Side-chain changes in a minibinder for a precorrin methylase-like protein

A binder for this site on a precorrin methylase-like protein from Nostocales faced a chemically mixed surface. The site consisted mostly of helices and loops, with nonpolar side chains lying among glutamines, serines and backbone groups. Covering nonpolar atoms is generally favorable, whereas covering polar ones strips away water whose hydrogen bonds need replacing. The problem was to satisfy both with one small helical protein.

The target sequence was: MQQVFWVGIGCKRGTSRQLIDWAIEEAFRENQLFQSAIAGVATINTKASEVGLIELCHLRNFPLKTFSGQILRSVCVPNPATITDHKVGTPSVAEAAAILAATQASLLTASPFGSTEALGVRLLVPKQIFQLQGQPGAVTLAVAQASNIMSITKIN

The 91-residue starting binder was: MSPEEGRRAYERLIEEGKGMSYRELRRRARAFLRRLRRSEDEEVRRTARLVRKAVRLAYRNPVVRRALREGKLSGPMFLYHFYRGLKEAMQ

A model of the two together, with the target as the first chain:
Amino acid sequence: MQQVFWVGIGCKRGTSRQLIDWAIEEAFRENQLFQSAIAGVATINTKASEVGLIELCHLRNFPLKTFSGQILRSVCVPNPATITDHKVGTPSVAEAAAILAATQASLLTASPFGSTEALGVRLLVPKQIFQLQGQPGAVTLAVAQASNIMSITKIN
Amino acid sequence: MSPEEGRRAYERLIEEGKGMSYRELRRRARAFLRRLRRSEDEEVRRTARLVRKAVRLAYRNPVVRRALREGKLSGPMFLYHFYRGLKEAMQ
């Protein structure tokens, strides 16, 4: 299965690996997405040292991509050329991180040398917050995809 | 430069650009575009025009222009806005 899903994650300090794992399972089940298609996890660089997140990525063999707050904030500002695709708003850290990771992957697969069709990054699962009663921590999660259209190969 | 050589050079630049400063990425990207524009292959030269248009569109974005003025533009930030410019240029 092609790995096309980038999972953007924010979490409260000290959130357990188990809660993050559960959040991913729930988000993918609720949205009928296959976890086998997860390409990796993305977050803000200040969360790169969260033990639960590091453990999850290690256990599941996920690449962990991190982004500065500055670049994440740039995702929220409309580009005049693409304003019809986005309304002015403030995406969460989870959403922006997912979008950025998927964008970097899309630049490699939907390059100007290999495709004549416009392919896009899509926010498949907007921000959702996951927490369990009686358990500390909370997970903010979003899922972005480099387009499924990429499964159809075009001849240059 | 052949289309395949151009593709490999592009992919390498994108991958490495994830960890670059904006200044280094800009230097590398300008050299890359010069190589594409000098190619004997018409497809490569056409791709060079597309990439150049995407770069122009990225620089038109007010967020990018402000980050440039303030010295805060990073390689990854530029790549994101380049992608959005590329998407528009390909439409």

All structures and effects on binding described here were computed, and none has been tested by experiment. Each variant was compared with the parent sequence, meaning the best design up to that point, beginning with the starting binder.

The first variant had lysine in place of Phe32, a residue in the binder's second helix that rested against the target's Phe113. The predicted effect was strongly negative. The variant could not be placed on the target with confidence, so no contacts could be assigned to the lysine. The mutation probably removed part of a nonpolar seat for Phe113 and introduced a charge that would be costly to bury.

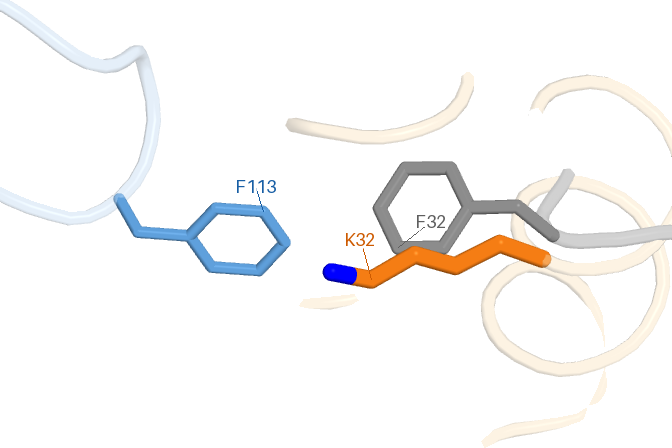
Lysine (orange) in place of binder Phe32 (gray) is shown beside target Phe113 (blue), with the variant laid onto the parent's pose. The close-ups each come from a single predicted structure, whose polar contacts are dashed; a bond that most other predictions lack is treated as absent in the text.

Glutamate was then tried in place of Tyr10, in the binder's first helix. The tyrosine lay along target Ser111, Pro112 and Phe113 and hydrogen-bonded to the backbone of target Leu107. This mutation had a large negative predicted effect, and no reliable binding arrangement emerged. Glutamate offers neither a broad ring nor, when charged, a hydrogen-bond donor, so it probably failed at both of the tyrosine's jobs.

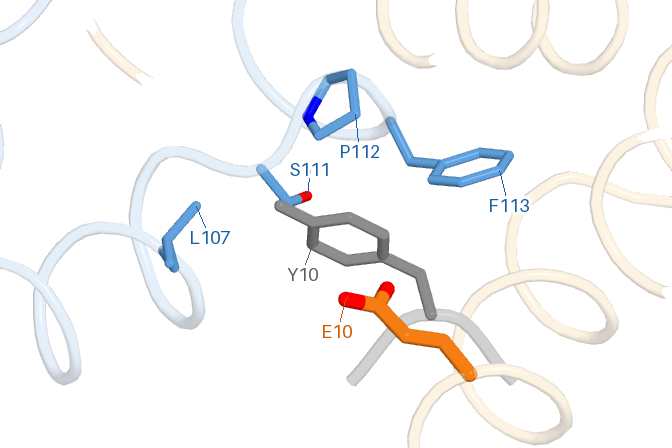
Glutamate in place of binder Tyr10 is overlaid on the parent's pose, near target Leu107, Ser111, Pro112 and Phe113.

Another variant put aspartate in place of His81, which reached from the binder's fifth helix to hydrogen-bond with target Ser74. The predicted effect was negative, and the binder's position became uncertain. Aspartate can accept a hydrogen bond from serine, but it may have been too short to do so here, or too costly to remove from water.

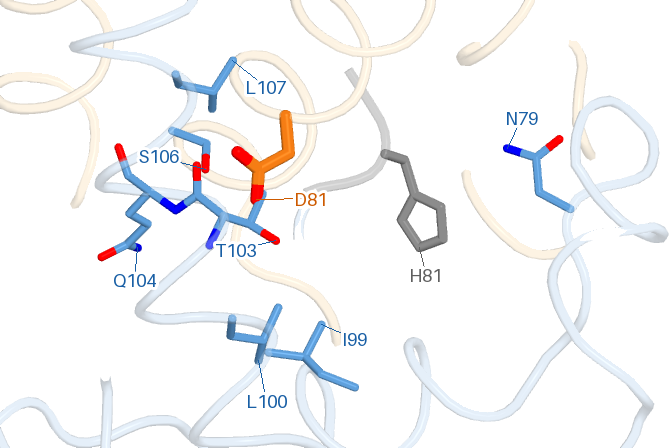
Aspartate in place of binder His81 is superimposed on the parent's pose, with target residues including Leu100, Thr103, Gln104 and Leu107.

Glutamine in place of binder Tyr10 again altered the residue that bonded to the target's Leu107 backbone and covered its loop from Ser111 to Phe113. The predicted effect was sharply negative, with no dependable model of the complex. Since glutamine is neutral, charge alone was unlikely to explain the earlier glutamate result. Loss of the ring and its attached hydroxyl fitted both outcomes better.

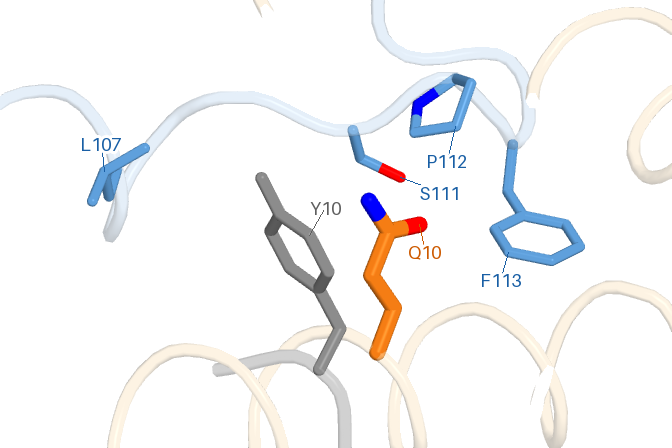
Glutamine in place of binder Tyr10 is shown with target Leu107, Ser111, Pro112 and Phe113.

Next came isoleucine in place of Arg7, in the binder's first helix. The arginine lay against target Phe113 and hydrogen-bonded to its backbone. For this variant the predicted effect was strongly negative, and its placement on the target was unresolved. A short, branched side chain may have lacked the reach to meet Phe113, however nonpolar it was.

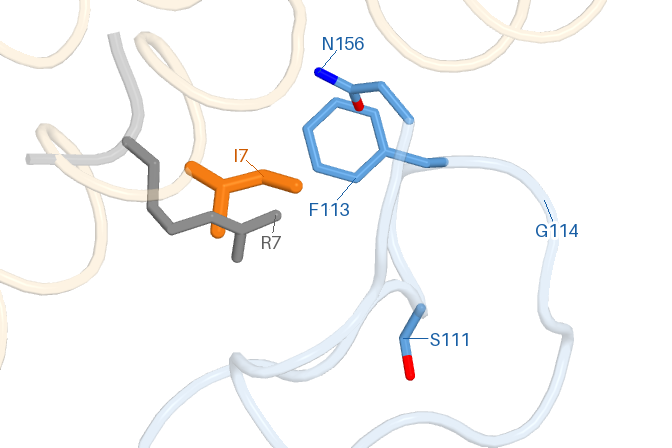
Isoleucine in place of binder Arg7 is shown near target Ser111, Phe113 and Gly114.

Lysine in place of binder Arg7 changed the same partner of the target's Phe113 and its backbone. The predicted effect was about neutral, and the starting binder remained the parent sequence. Lysine kept the packing on Phe113 without the hydrogen bond, while binder Met90 gained a contact with target Thr116. Taken with the isoleucine result, this suggested that a long, flexible, positively charged side chain mattered more than that particular bond.

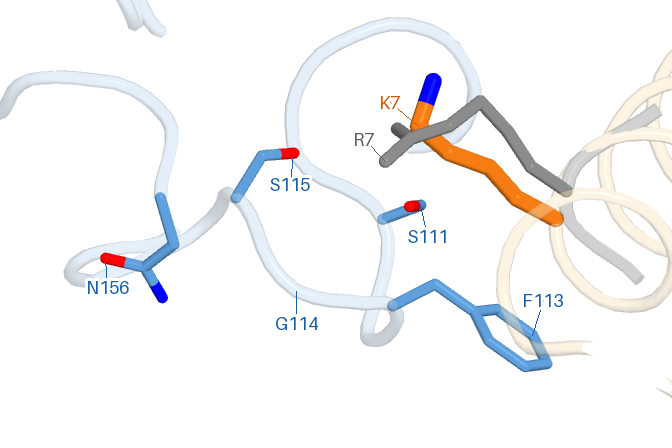
Lysine in place of binder Arg7 is shown near target Ser111, Phe113, Gly114 and Ser115.

In the binder's fifth helix, tyrosine was put in place of Met77, which nestled against target Ile71 and Ser74. The mutation had a negative predicted effect and left no trustworthy view of the interface. Methionine can bend to follow a surface, and a larger, rigid ring may not have fitted the same space.

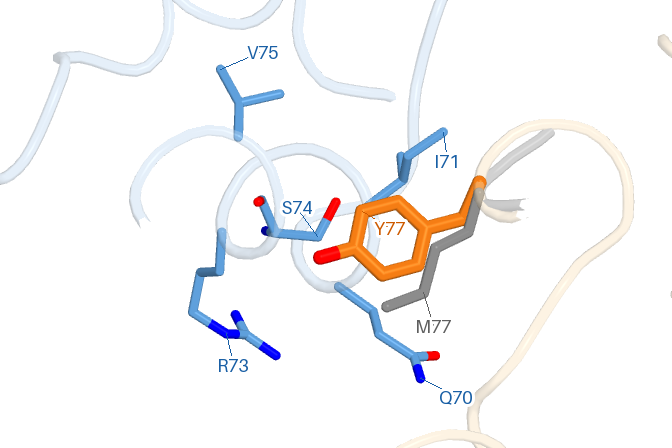
Tyrosine in place of binder Met77 is laid onto the parent's pose, near target Gln70, Ile71, Ser74 and Val75.

The neighboring position received glutamate in place of Pro76, a binder residue that only grazed target Ile71 and Gln104. The predicted effect was strongly positive, and this variant became the parent sequence. Glu76 packed against target Phe67 and Ile71 and formed a hydrogen bond with Gln104. It seemed well matched to this mixed patch, offering methylene groups to the nonpolar residues and a carboxylate to the glutamine's amide. Removing proline's backbone constraint may also have helped the fifth helix.

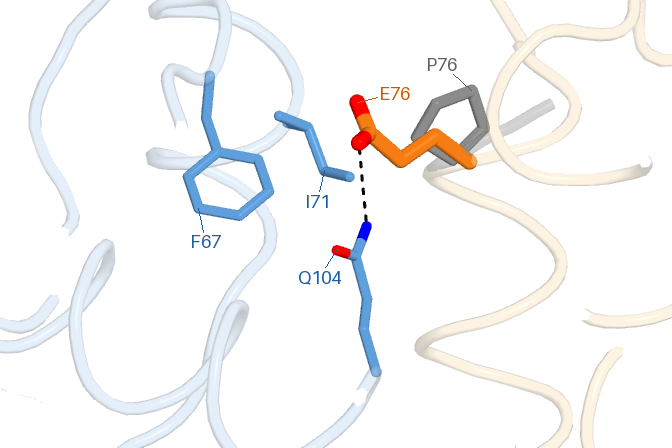
Glutamate in place of binder Pro76 is shown with target Phe67, Ile71 and Gln104.

With Glu76 carried forward, tryptophan was tried in place of binder Tyr10, which in this parent lay against target Pro112 and Phe113. The predicted effect was negative. Yet the tryptophan kept those contacts, added packing on target Leu107 and Ser111, and hydrogen-bonded to the Leu107 backbone, so the contacts did not explain the result. Because glutamate and glutamine had also fared worse, the position may have favored tyrosine's particular size and shape.

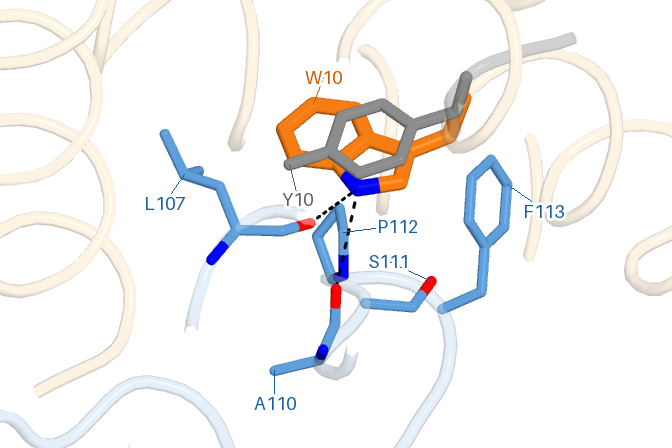
Tryptophan in place of binder Tyr10 is shown with target Leu107 and Ala110 through Phe113.

Tryptophan was also tried in place of Gly6, a residue of the binder's first helix that scarcely reached target Phe113. Its predicted effect was negative. The new ring did pack on Phe113, but binder Leu50 lost its contact with target Pro112. The added bulk may have shifted how the target loop sat, gaining one contact at the expense of the overall fit.

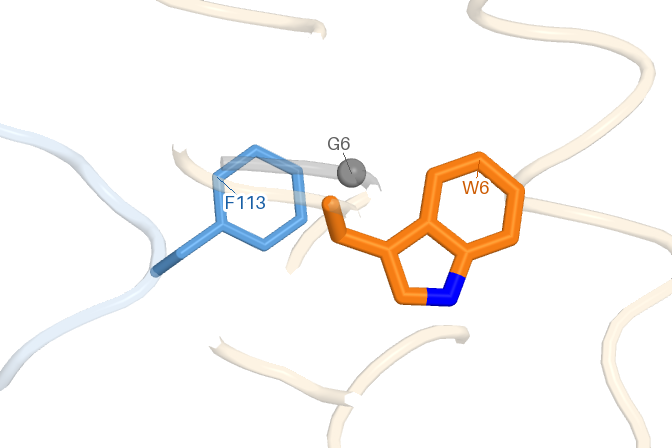
Tryptophan in place of binder Gly6 is shown beside target Phe113.

The next mutation placed leucine in place of Phe82, which pressed against target Leu107 from the binder's fifth helix. A large negative effect was predicted. The leucine made no consistent contact with the target, and binder Leu50 again parted from target Pro112. Although both side chains are nonpolar, leucine was probably too small to span the gap that the phenyl ring had filled.

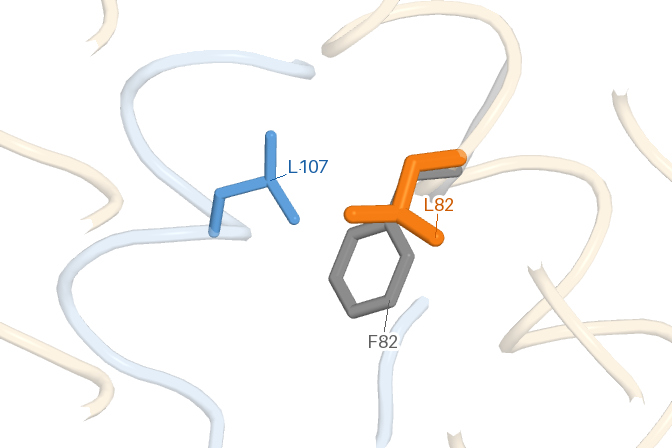
Leucine in place of binder Phe82 is shown with target Leu107.

In the binder's third helix, tryptophan went in place of Leu50, which rested on target Pro112. Here the predicted effect was negative. The tryptophan only brushed Pro112, perhaps because its ring could not fit where leucine had. Elsewhere, binder Arg7 regained its hydrogen bond to the target's Phe113 backbone, and binder Tyr83 and Leu86 picked up target Leu119, but these gains apparently did not compensate.

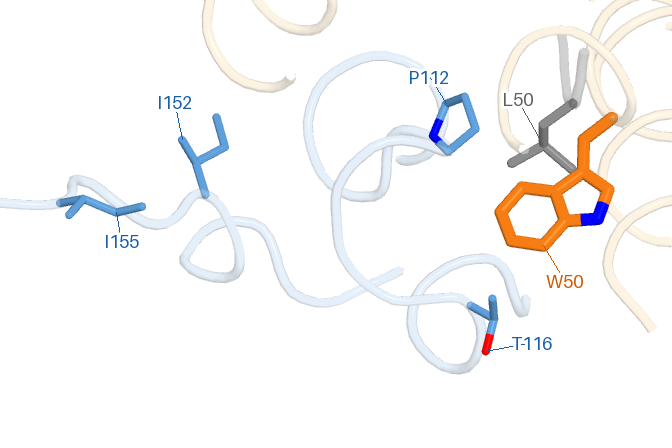
Tryptophan in place of binder Leu50 is shown with target Pro112, Thr116, Ile152 and Ile155.

Arginine in place of Glu11 reversed a charge in the binder's first helix, where the glutamate made only glancing contact with target Leu108. The predicted effect was positive, and Arg11 joined Glu76 in the parent sequence. The arginine touched Leu108 just as lightly, so direct contacts did not account for the gain. A more favorable distribution of charge was one possible cause.

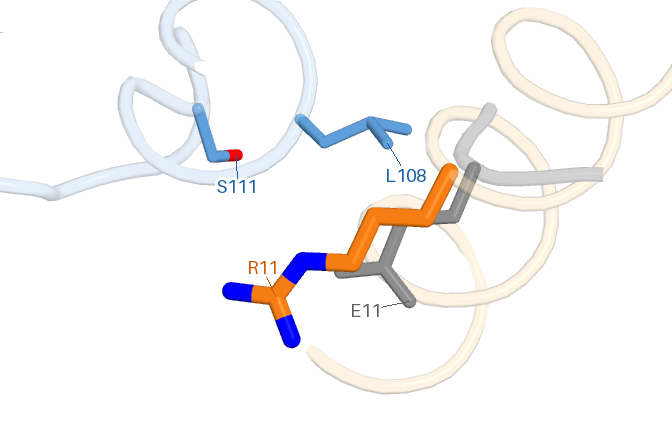
Arginine in place of binder Glu11 is shown near target Leu108 and Ser111.

Farther along that helix, leucine was put in place of binder Lys18, which leaned on target Gln104 and lay near target Lys65. This mutation had a positive predicted effect and was kept alongside Glu76 and Arg11. Leu18 packed against both Gln104 and Leu108 of the target, although binder Leu50 and Val51 lost their contacts with target Pro112. The likely benefits were relief of repulsion between the lysines and better cover for Leu108, which this variant could not separate.

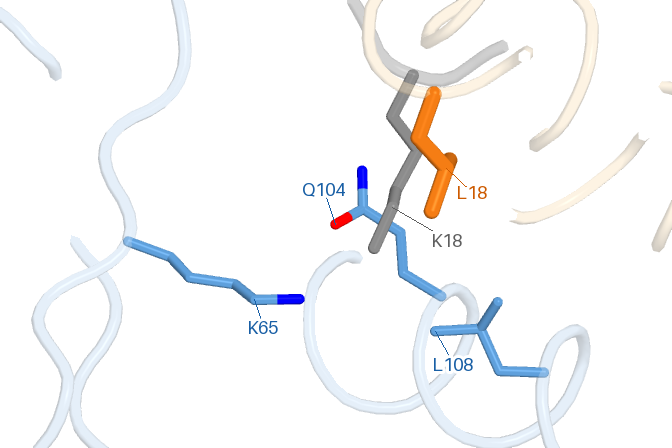
Leucine in place of binder Lys18 is shown with target Lys65, Gln104 and Leu108.

On that parent sequence, asparagine was tried in place of Thr47, a residue of the binder's third helix that sat against target Pro112 and Phe113. The predicted effect was negative. Asparagine retained both contacts and added a hydrogen bond to the Pro112 backbone, leaving the decline unexplained by contacts alone. Possibly the new bond did not repay the cost of burying an amide beside nonpolar rings.

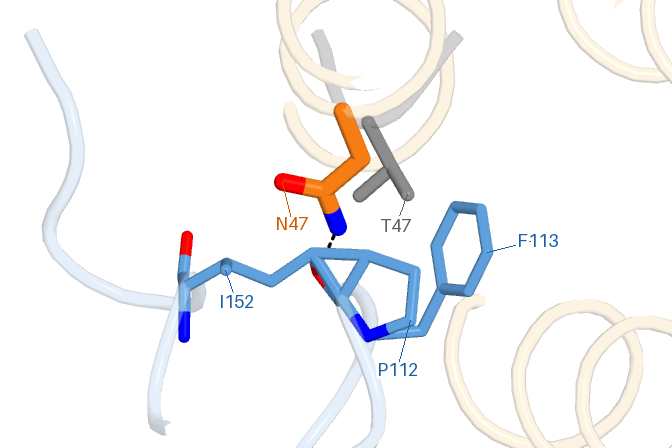
Asparagine in place of binder Thr47 is shown with target Pro112, Phe113 and Ile152.

The best design overall therefore had glutamate in place of Pro76, arginine in place of Glu11 and leucine in place of Lys18. Relative to the starting binder, their combined predicted effect was strongly positive, and the interface was modeled with confidence.

The sequence of this design was: MSPEEGRRAYRRLIEEGLGMSYRELRRRARAFLRRLRRSEDEEVRRTARLVRKAVRLAYRNPVVRRALREGKLSGEMFLYHFYRGLKEAMQ

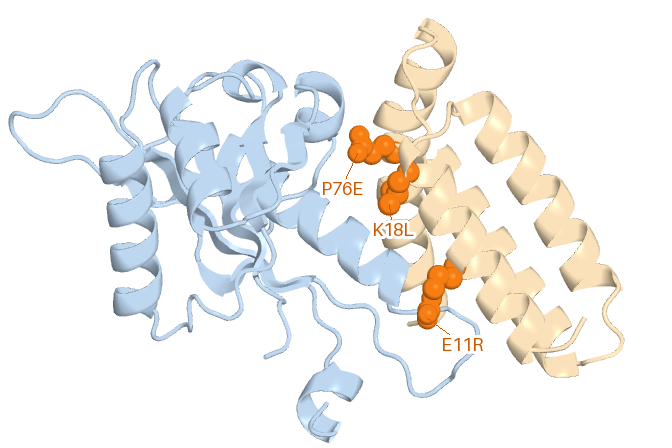
The whole final complex is shown with the target in pale blue, the binder in pale orange and the changed side chains, Arg11, Leu18 and Glu76, as orange spheres.

The predictions favored a binder that fitted closely around the target's Pro112 and Phe113. On the binder, this called for tyrosine at position 10, phenylalanine at 32, a long, positively charged arginine or lysine at 7, and threonine over asparagine at 47. Target Leu107 and Leu108 favored nonpolar cover with enough reach, supplied by binder Phe82 and Leu18 together with the unvaried Ile14. Arginine was preferred to glutamate at binder position 11, and in the final model it hydrogen-bonded to the target's Leu108 backbone.

The binder's fifth helix carried much of the remaining interface. There the predictions favored glutamate at 76 to meet target Phe67, Ile71 and Gln104, a flexible methionine at 77 against target Ile71, and histidine at 81 to bond with target Ser74. Binder Tyr80 and Tyr83 added packing and hydrogen bonds to the target backbone, though neither was varied. The changes to avoid, by these predictions, were shrinking the aromatic residues at 10, 32 and 82 or making them more polar, keeping a positive charge at 18 beside target Lys65, and introducing bulky rings at 6, 10, 50 or 77 in place of the smaller residues already there. An added contact or hydrogen bond was not enough on its own to improve predicted binding.